The target is a DUF6894 domain-containing protein from Bosea.

Target sequence: MPKYRFMTDDGDTLDLNPDWLDFPDDKAAIREAQRALADMARDSLPDGPHRVMRVVVEVVGGGVVYQASLEFNGEASSDMRAKANAGFAHGNGKLT

Starting nanobody, numbered sequentially along the chain: EVQLVESGGGLVQAGGSLRLSCVASGIIIDNDVLAWYRQPPGNERDWVATIKRDKLQYADSVKGRFTVSRDNAKNTLYLQMNSLEPEDTATYYCWDFDRLIWGQGTLVTVSS

A model of the two together, with the target as the first chain:
Amino acid sequence: MPKYRFMTDDGDTLDLNPDWLDFPDDKAAIREAQRALADMARDSLPDGPHRVMRVVVEVVGGGVVYQASLEFNGEASSDMRAKANAGFAHGNGKLT
Amino acid sequence: EVQLVESGGGLVQAGGSLRLSCVASGIIIDNDVLAWYRQPPGNERDWVATIKRDKLQYADSVKGRFTVSRDNAKNTLYLQMNSLEPEDTATYYCWDFDRLIWGQGTLVTVSS
């Protein structure tokens, strides 16, 4: 099996020394990387204005084959109230 | 154009020291996560050391012998290698994790 490693930064903890893991192909490793990003977001998003979570996938003999990131931007209620008083709506409109 | 260029490699006897430099051009590296990797002949690139802001991390095999540092005024990443062993023989690469840029490598050969 090809060997892959998953270098990660969840915004607090950096792991650039992961073990090599066996996956049948790039698609399987990429799927695992995407799941790892989702898990980081689920487990690690603190209250805070900004966080970037990142995964980089490397294959033995092939270098980097995939990278992905999630970026979190949060805005405190006091800032939102100030924008509403000035006539601004929330930027992305996703307050459902 | 953006590039990282390593220098300072060479031939050294076991027990000796070398200082590697990685000069960045076209980018400012002072807030980036930077790392040193090494590729022994016939093997994959192995992680050596990382600098993220004030945090330094080292592979167990180099702890106490190698020191990573950054000089922001010179836009340069360094690796001080002391007490070198034949097992340290490799091509050494610097890597910017945030930008996914590798340097071209500098060869270090440690003879017994």

All structures and binding changes described here are a computational model's predictions, not observations.

Q: The first design makes the substitution K52F in the nanobody's CDR2. How does it compare with the starting sequence?

A: It is predicted to destabilize the complex. Binder K52 forms a salt bridge with target D9 and lies against target L14, whereas the variant cannot be placed reliably. Phenylalanine could suit the leucine, but has no charge to offer the aspartate. The starting sequence remains the current lead.

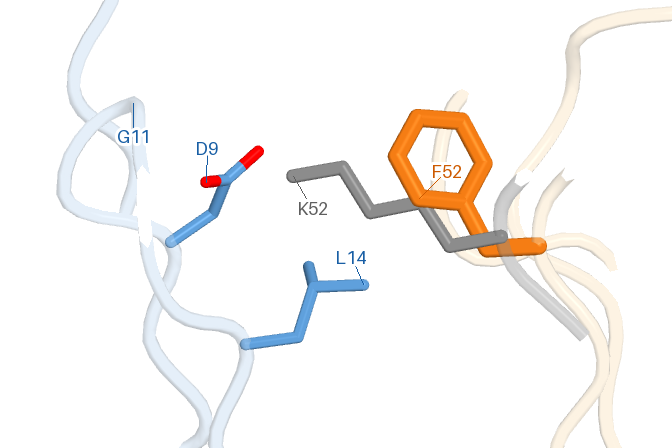
K52F near target D9, G11 and L14, with the old side chain in gray, the new one in orange and target residues in blue. Only one of the repeated predictions is pictured each time, with dashes for its possible hydrogen bonds; the description keeps to bonds found in a majority of the models.

Q: What follows from T50I in CDR2 together with L100I in CDR3?

A: Predicted affinity decreases, and neither is kept. Binder T50 only grazes target L14 and L16, while binder L100 rests against target V56 and Q67. Isoleucine seems reasonable beside such largely nonpolar partners, yet no dependable binding mode emerges, and either substitution could be responsible.

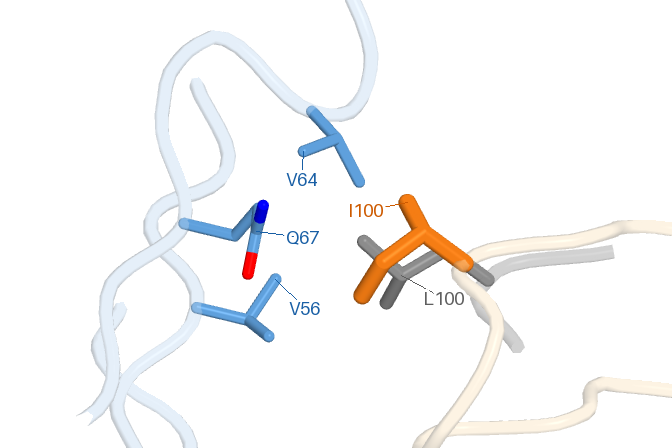
L100I with target V56, V64 and Q67.

Q: How does A35P in CDR1 fare?

A: It is predicted to stabilize the complex and becomes the current lead. Alanine hardly reaches target L16, but proline sits firmly against it, suggesting that the ring fills a small hydrophobic gap. Binder F97 also gains contact with target M7. These gains apparently outweigh binder W95 leaving target L16 and binder E44 approaching the like-charged target E58.

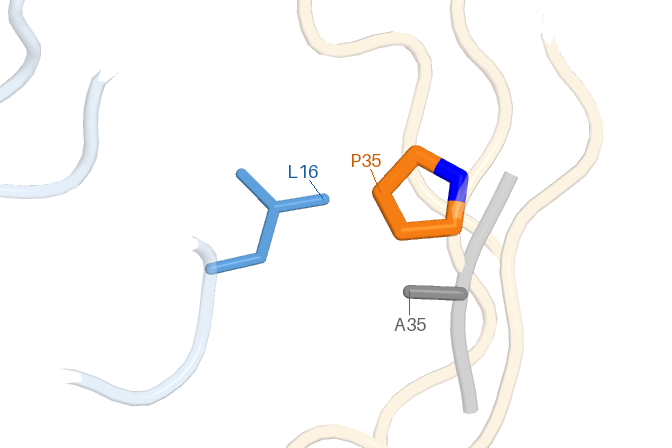
A35P beside target L16.

Q: With P35 in place, what do K52N in CDR2 and F97V in CDR3 do?

A: The pair is predicted to be severely damaging and is dropped. In the current lead, K52 pairs with target D9 and hydrogen-bonds to the backbone of target G11, while F97 covers target M7, T8, L16, R54 and V56. The variant has no trustworthy placement. Losing the charge, the broad nonpolar surface or both could explain this.

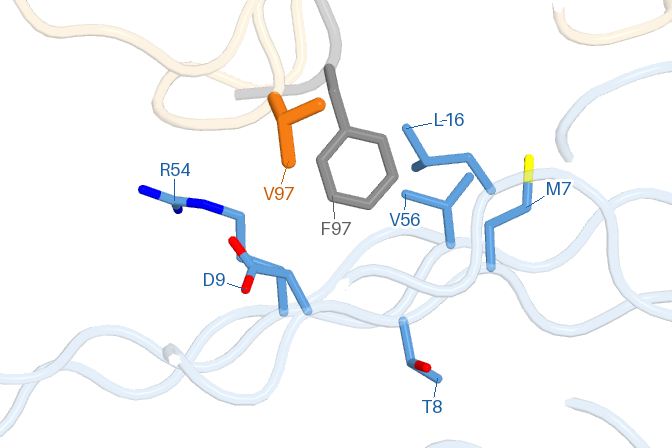
F97V among target M7, T8, D9, L16, R54 and V56.

Q: What is the effect of D98Y in CDR3?

A: It is predicted to be tolerated, with no clear gain, so D98 stays. The aspartate forms a salt bridge with target R54. Tyrosine gives that up but keeps a backbone hydrogen bond to R54, lies against target D9, V52 and R54, and hydrogen-bonds to D9. The new interactions seem roughly to repay the lost one.

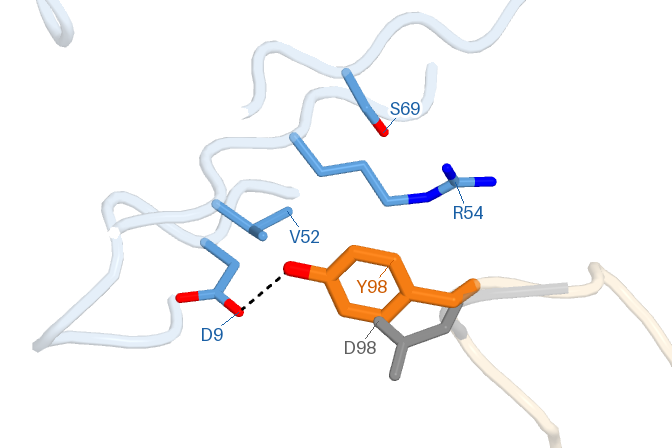
D98Y with target D9, V52, R54 and S69.

Q: And D98E, at the same CDR3 position?

A: Predicted affinity is essentially unchanged, and the current lead stands. Glutamate keeps the negative charge but is one methylene longer, and it simply rests against target R54 without the salt bridge or backbone hydrogen bond. That ion pair appears dispensable.

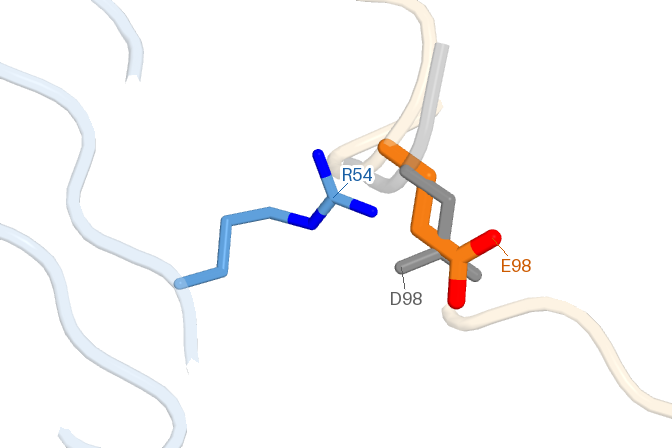
D98E next to target R54.

Q: What happens when CDR3 takes F97S, D98G and L100F together?

A: Predicted affinity decreases sharply, and all three are discarded. No credible complex is modelled. Serine cannot replace the ring that spans target M7, L16 and V56, glycine has no side chain for target R54 and may loosen the loop, and phenylalanine adds bulk near target V56 and Q67. Their individual effects cannot be separated.

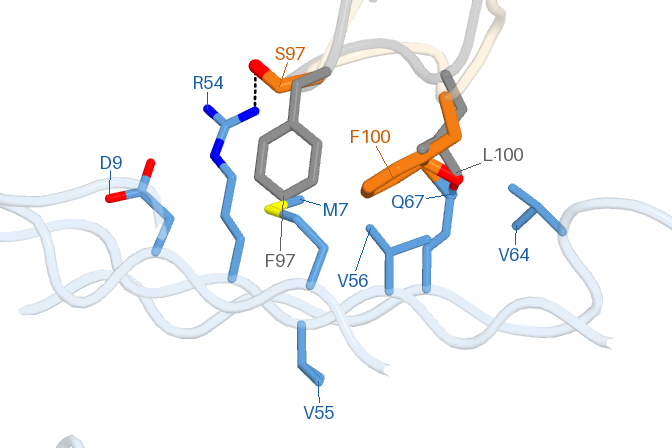
F97S and L100F with target M7, D9, R54, V56, V64 and Q67.

Q: How does a design with V33T and P35L in CDR1 and T50N in CDR2 compare?

A: It is predicted to destabilize the complex and is set aside. Binder T33 only brushes target L14, which valine contacted well. Binder L35 meets target M7 and L14 instead of L16, and N50 likewise shifts from L16 to L14. Binder Y37 also loses its hydrogen bond to the L16 backbone. New CDR2 hydrogen bonds to target G11 and T13 apparently cannot make up for the looser hold on L16.

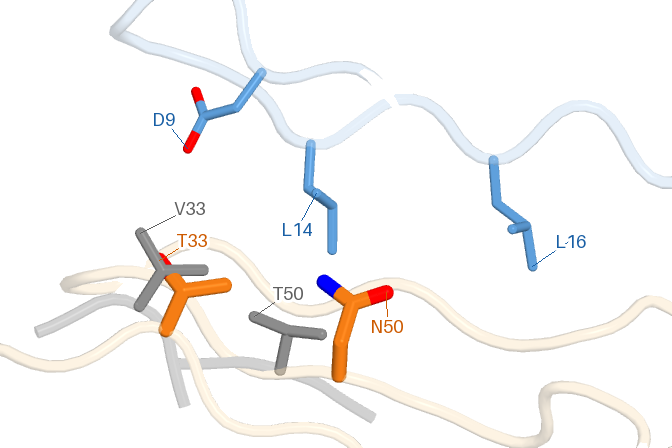
V33T and T50N near target D9, L14 and L16.

Q: What does F97N in CDR3 do on its own?

A: It is predicted to be highly damaging, so F97 stays. The ring's contacts with target M7, T8, L16, R54 and V56 give way to an uncertain binding mode. Since nothing else is substituted, the likely lesson is that this mostly nonpolar patch is poorly served by a small polar amide.

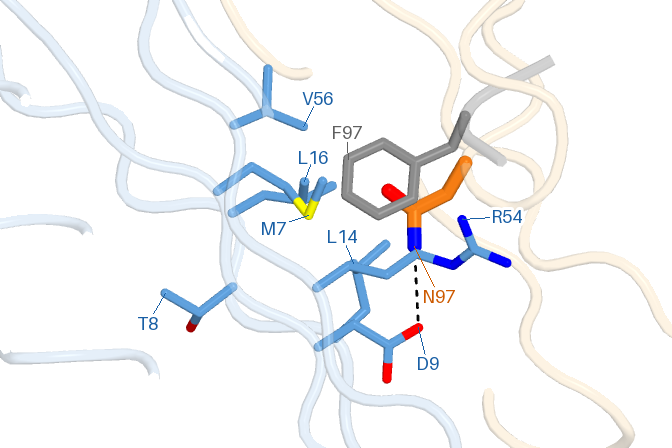
F97N among target M7, T8, D9, L14, L16, R54 and V56.

Q: What comes of T50V and K52R, both in CDR2?

A: Together they are predicted to be advantageous, and both enter the current lead. Valine swaps threonine's hydroxyl for a methyl and touches target L14 as well as L16. Arginine preserves the salt bridge to target D9 and hydrogen-bonds to the backbone of target D12 as well as G11. Either could contribute, and the gain comes despite binder F97 losing contact with target M7.

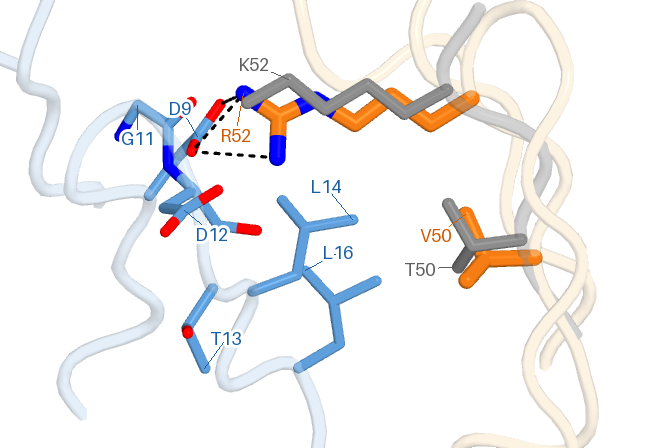
K52R and T50V with target D9, G11, D12, L14 and L16.

Q: How do D30S, V33I and P35A, all in CDR1, affect this design?

A: Predicted affinity decreases, and none is retained. Binder position 30 makes no lasting contact in either form, and I33 meets target L14 just as valine does. Alanine 35 again scarcely reaches target L16, making that reversal the likeliest cause given proline's earlier benefit. Binder W95 also leaves target V56, and binder R52 loses its bond to the target D12 backbone.

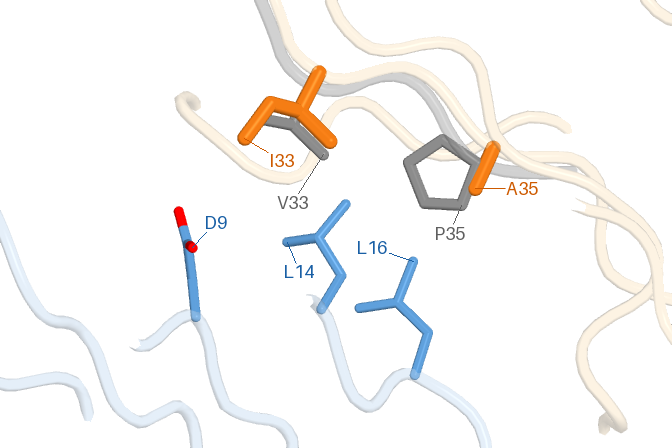
V33I and P35A near target D9, L14 and L16.

Q: What about V33L in CDR1 with F97I and L100I in CDR3?

A: The combination is predicted to destabilize the complex and is not adopted. Binder L33 contacts target R54 instead of L14. I97 reaches target M7 and V56 but gives up D9, L16 and R54, and I100 keeps only target Q67. Binder P35, Y37 and V50 all lose their contacts with target L16. Hydrophobic character alone seems insufficient when the shapes change.

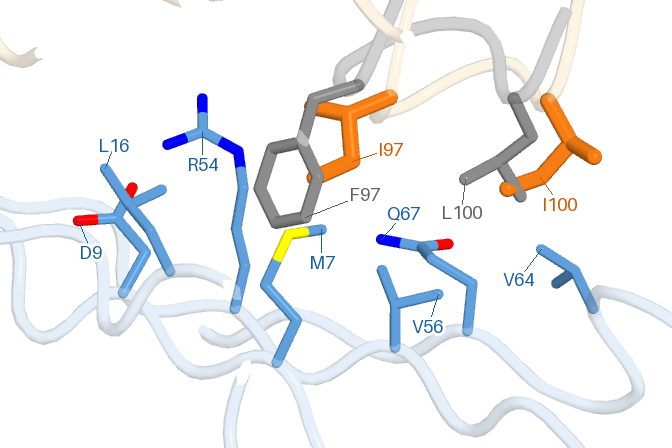
F97I and L100I with target M7, D9, L16, R54, V56 and Q67.

Q: What is the result of V50I alone in CDR2?

A: Predicted affinity decreases steeply, so valine stays. V50 fits against target L14 and L16, but with one more carbon the nanobody has no well-defined placement. Crowding is a plausible cause, and may also have affected the earlier design carrying I50.

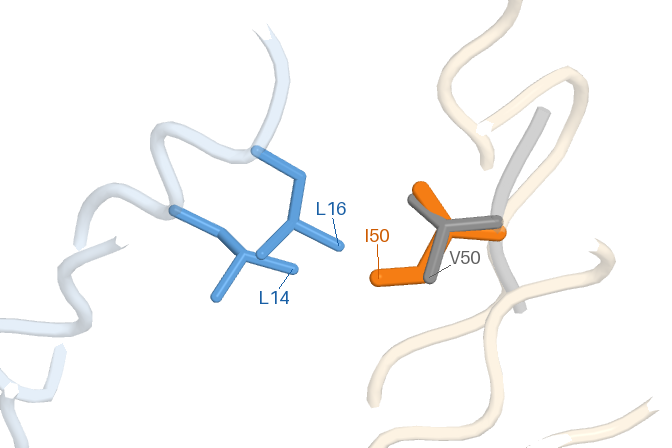
V50I beside target L14 and L16.

Q: How does K55R in CDR2 fare?

A: It is predicted to be neutral and is not carried forward. Lysine only skims target D12, whereas arginine hydrogen-bonds to its backbone. Meanwhile binder R52 loses its bond to the target G11 backbone, so one interaction with this loop may simply replace another.

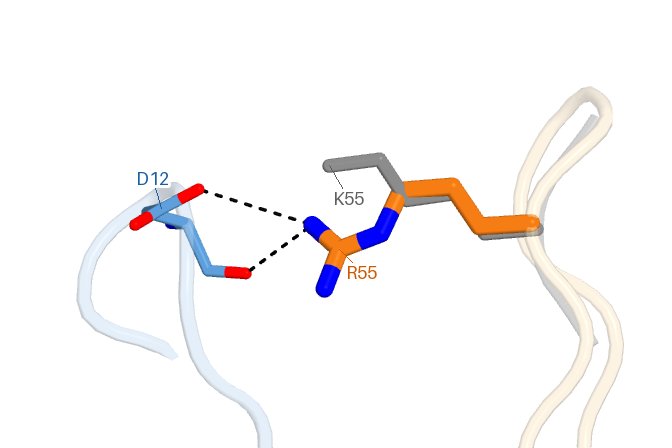
K55R near target D12.

Q: What does R52Q in CDR2 do?

A: It is predicted to be damaging, and R52 is kept. Glutamine still lies against target L14 but loses the salt bridge to target D9 and the hydrogen bonds to the G11 and D12 backbone. Every design with an uncharged residue at binder position 52 has fared worse, which points to a need for positive charge.

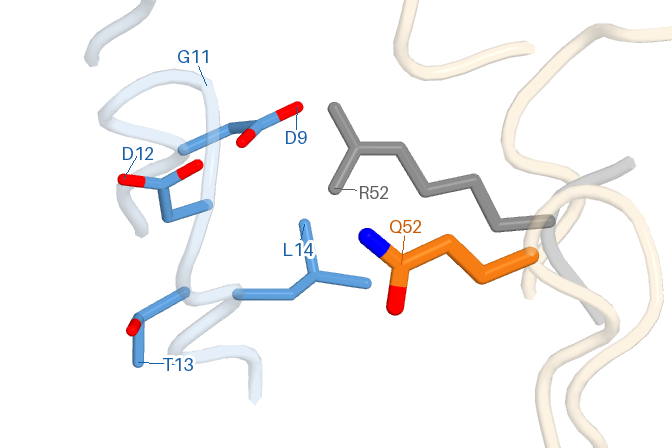
R52Q with target D9, G11, D12, T13 and L14.

Q: What happens when D98E is made in CDR3 now that V50 and R52 are present?

A: This time predicted affinity increases, and E98 joins the current lead. Glutamate again trades the salt bridge for simple contact with target R54. Binder F97 regains target M7, while binder R52 loses its hydrogen bonds to the target G11 and D12 backbone. These contacts do not clearly explain the gain, but the same substitution can evidently behave differently in another background.

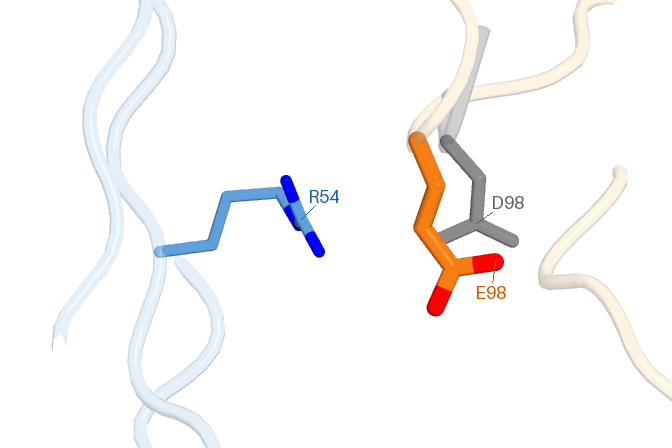
D98E beside target R54.

Q: How do F97M, R99S and L100T in CDR3 compare with the current lead?

A: They are predicted to stabilize the complex, and all are carried forward. Methionine, long, flexible and nonpolar, keeps target M7, T8, R54 and V56, exchanging L16 for D9. Binder T100 holds target V56 and Q67 and adds V64, while position 99 stays clear of the target. Binder R45 gains a salt bridge with target E58, and binder E44 no longer sits close to that like charge. No single substitution can be credited.

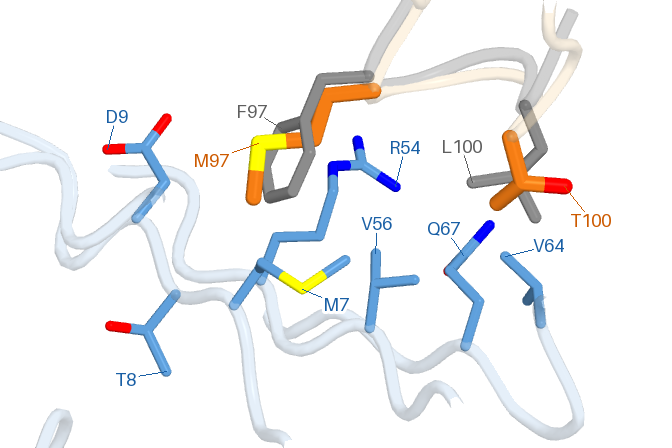
F97M and L100T with target M7, T8, D9, R54, V56, V64 and Q67.

Q: What is the effect of V50G in CDR2?

A: It is predicted to destabilize the complex greatly, so V50 remains. Glycine loses the contacts with target L14 and L16, probably leaving a cavity and a more flexible backbone. Binder R52 recovers its hydrogen bonds to the target G11 and D12 backbone and binder M97 reaches L16, but these do not compensate.

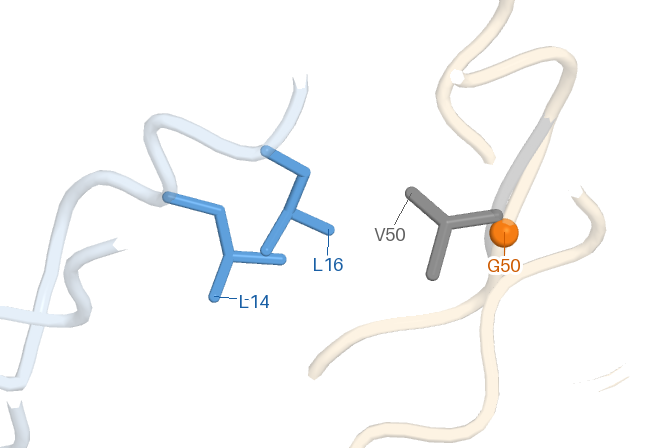
V50G near target L14 and L16.

The best design overall carries A35P, T50V, K52R, F97M, D98E, R99S and L100T. Its predicted affinity is far higher than that of the starting nanobody, and its interface is modelled with confidence.

Final sequence: EVQLVESGGGLVQAGGSLRLSCVASGIIIDNDVLPWYRQPPGNERDWVAVIRRDKLQYADSVKGRFTVSRDNAKNTLYLQMNSLEPEDTATYYCWDMESTIWGQGTLVTVSS

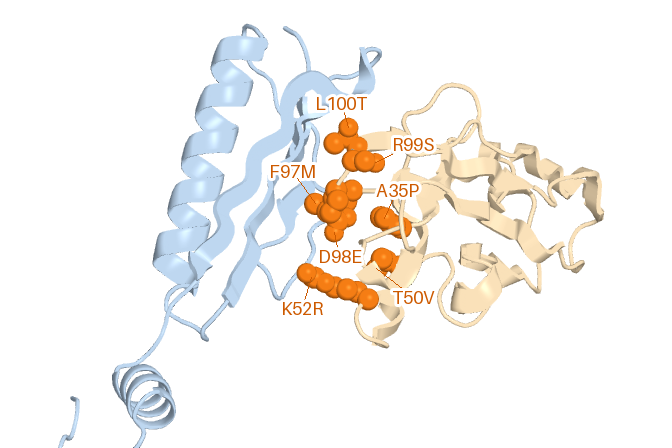
The whole final complex, with the target in pale blue, the binder in pale orange and side chains that differ from the start as orange spheres.

The predictions favor a close nonpolar fit around target L14 and L16, supplied by binder V33, P35 and V50 with framework Y37 and W47. Proline does better than alanine at 35. Position 50 appears tightly limited in size, since both isoleucine and glycine fall far short of valine. Beside this patch, binder position 52 is best given a long, positively charged side chain for target D9, while extra hydrogen bonds to the neighboring target loop bring no reliable benefit.

On the target's strands, the predictions favor a large nonpolar residue at binder position 97, methionine or phenylalanine, covering target M7 and V56 alongside binder W95. Position 98, by target R54, is more permissive and needs no salt bridge, with glutamate preferred in the later background. Binder T100 fits against target V56, V64 and Q67, and framework R45 pairs with target E58. The changes to avoid are a small or polar residue at 97, loss of the charge at 52, too much or too little bulk at 50, and combinations that pull the binder away from target L16.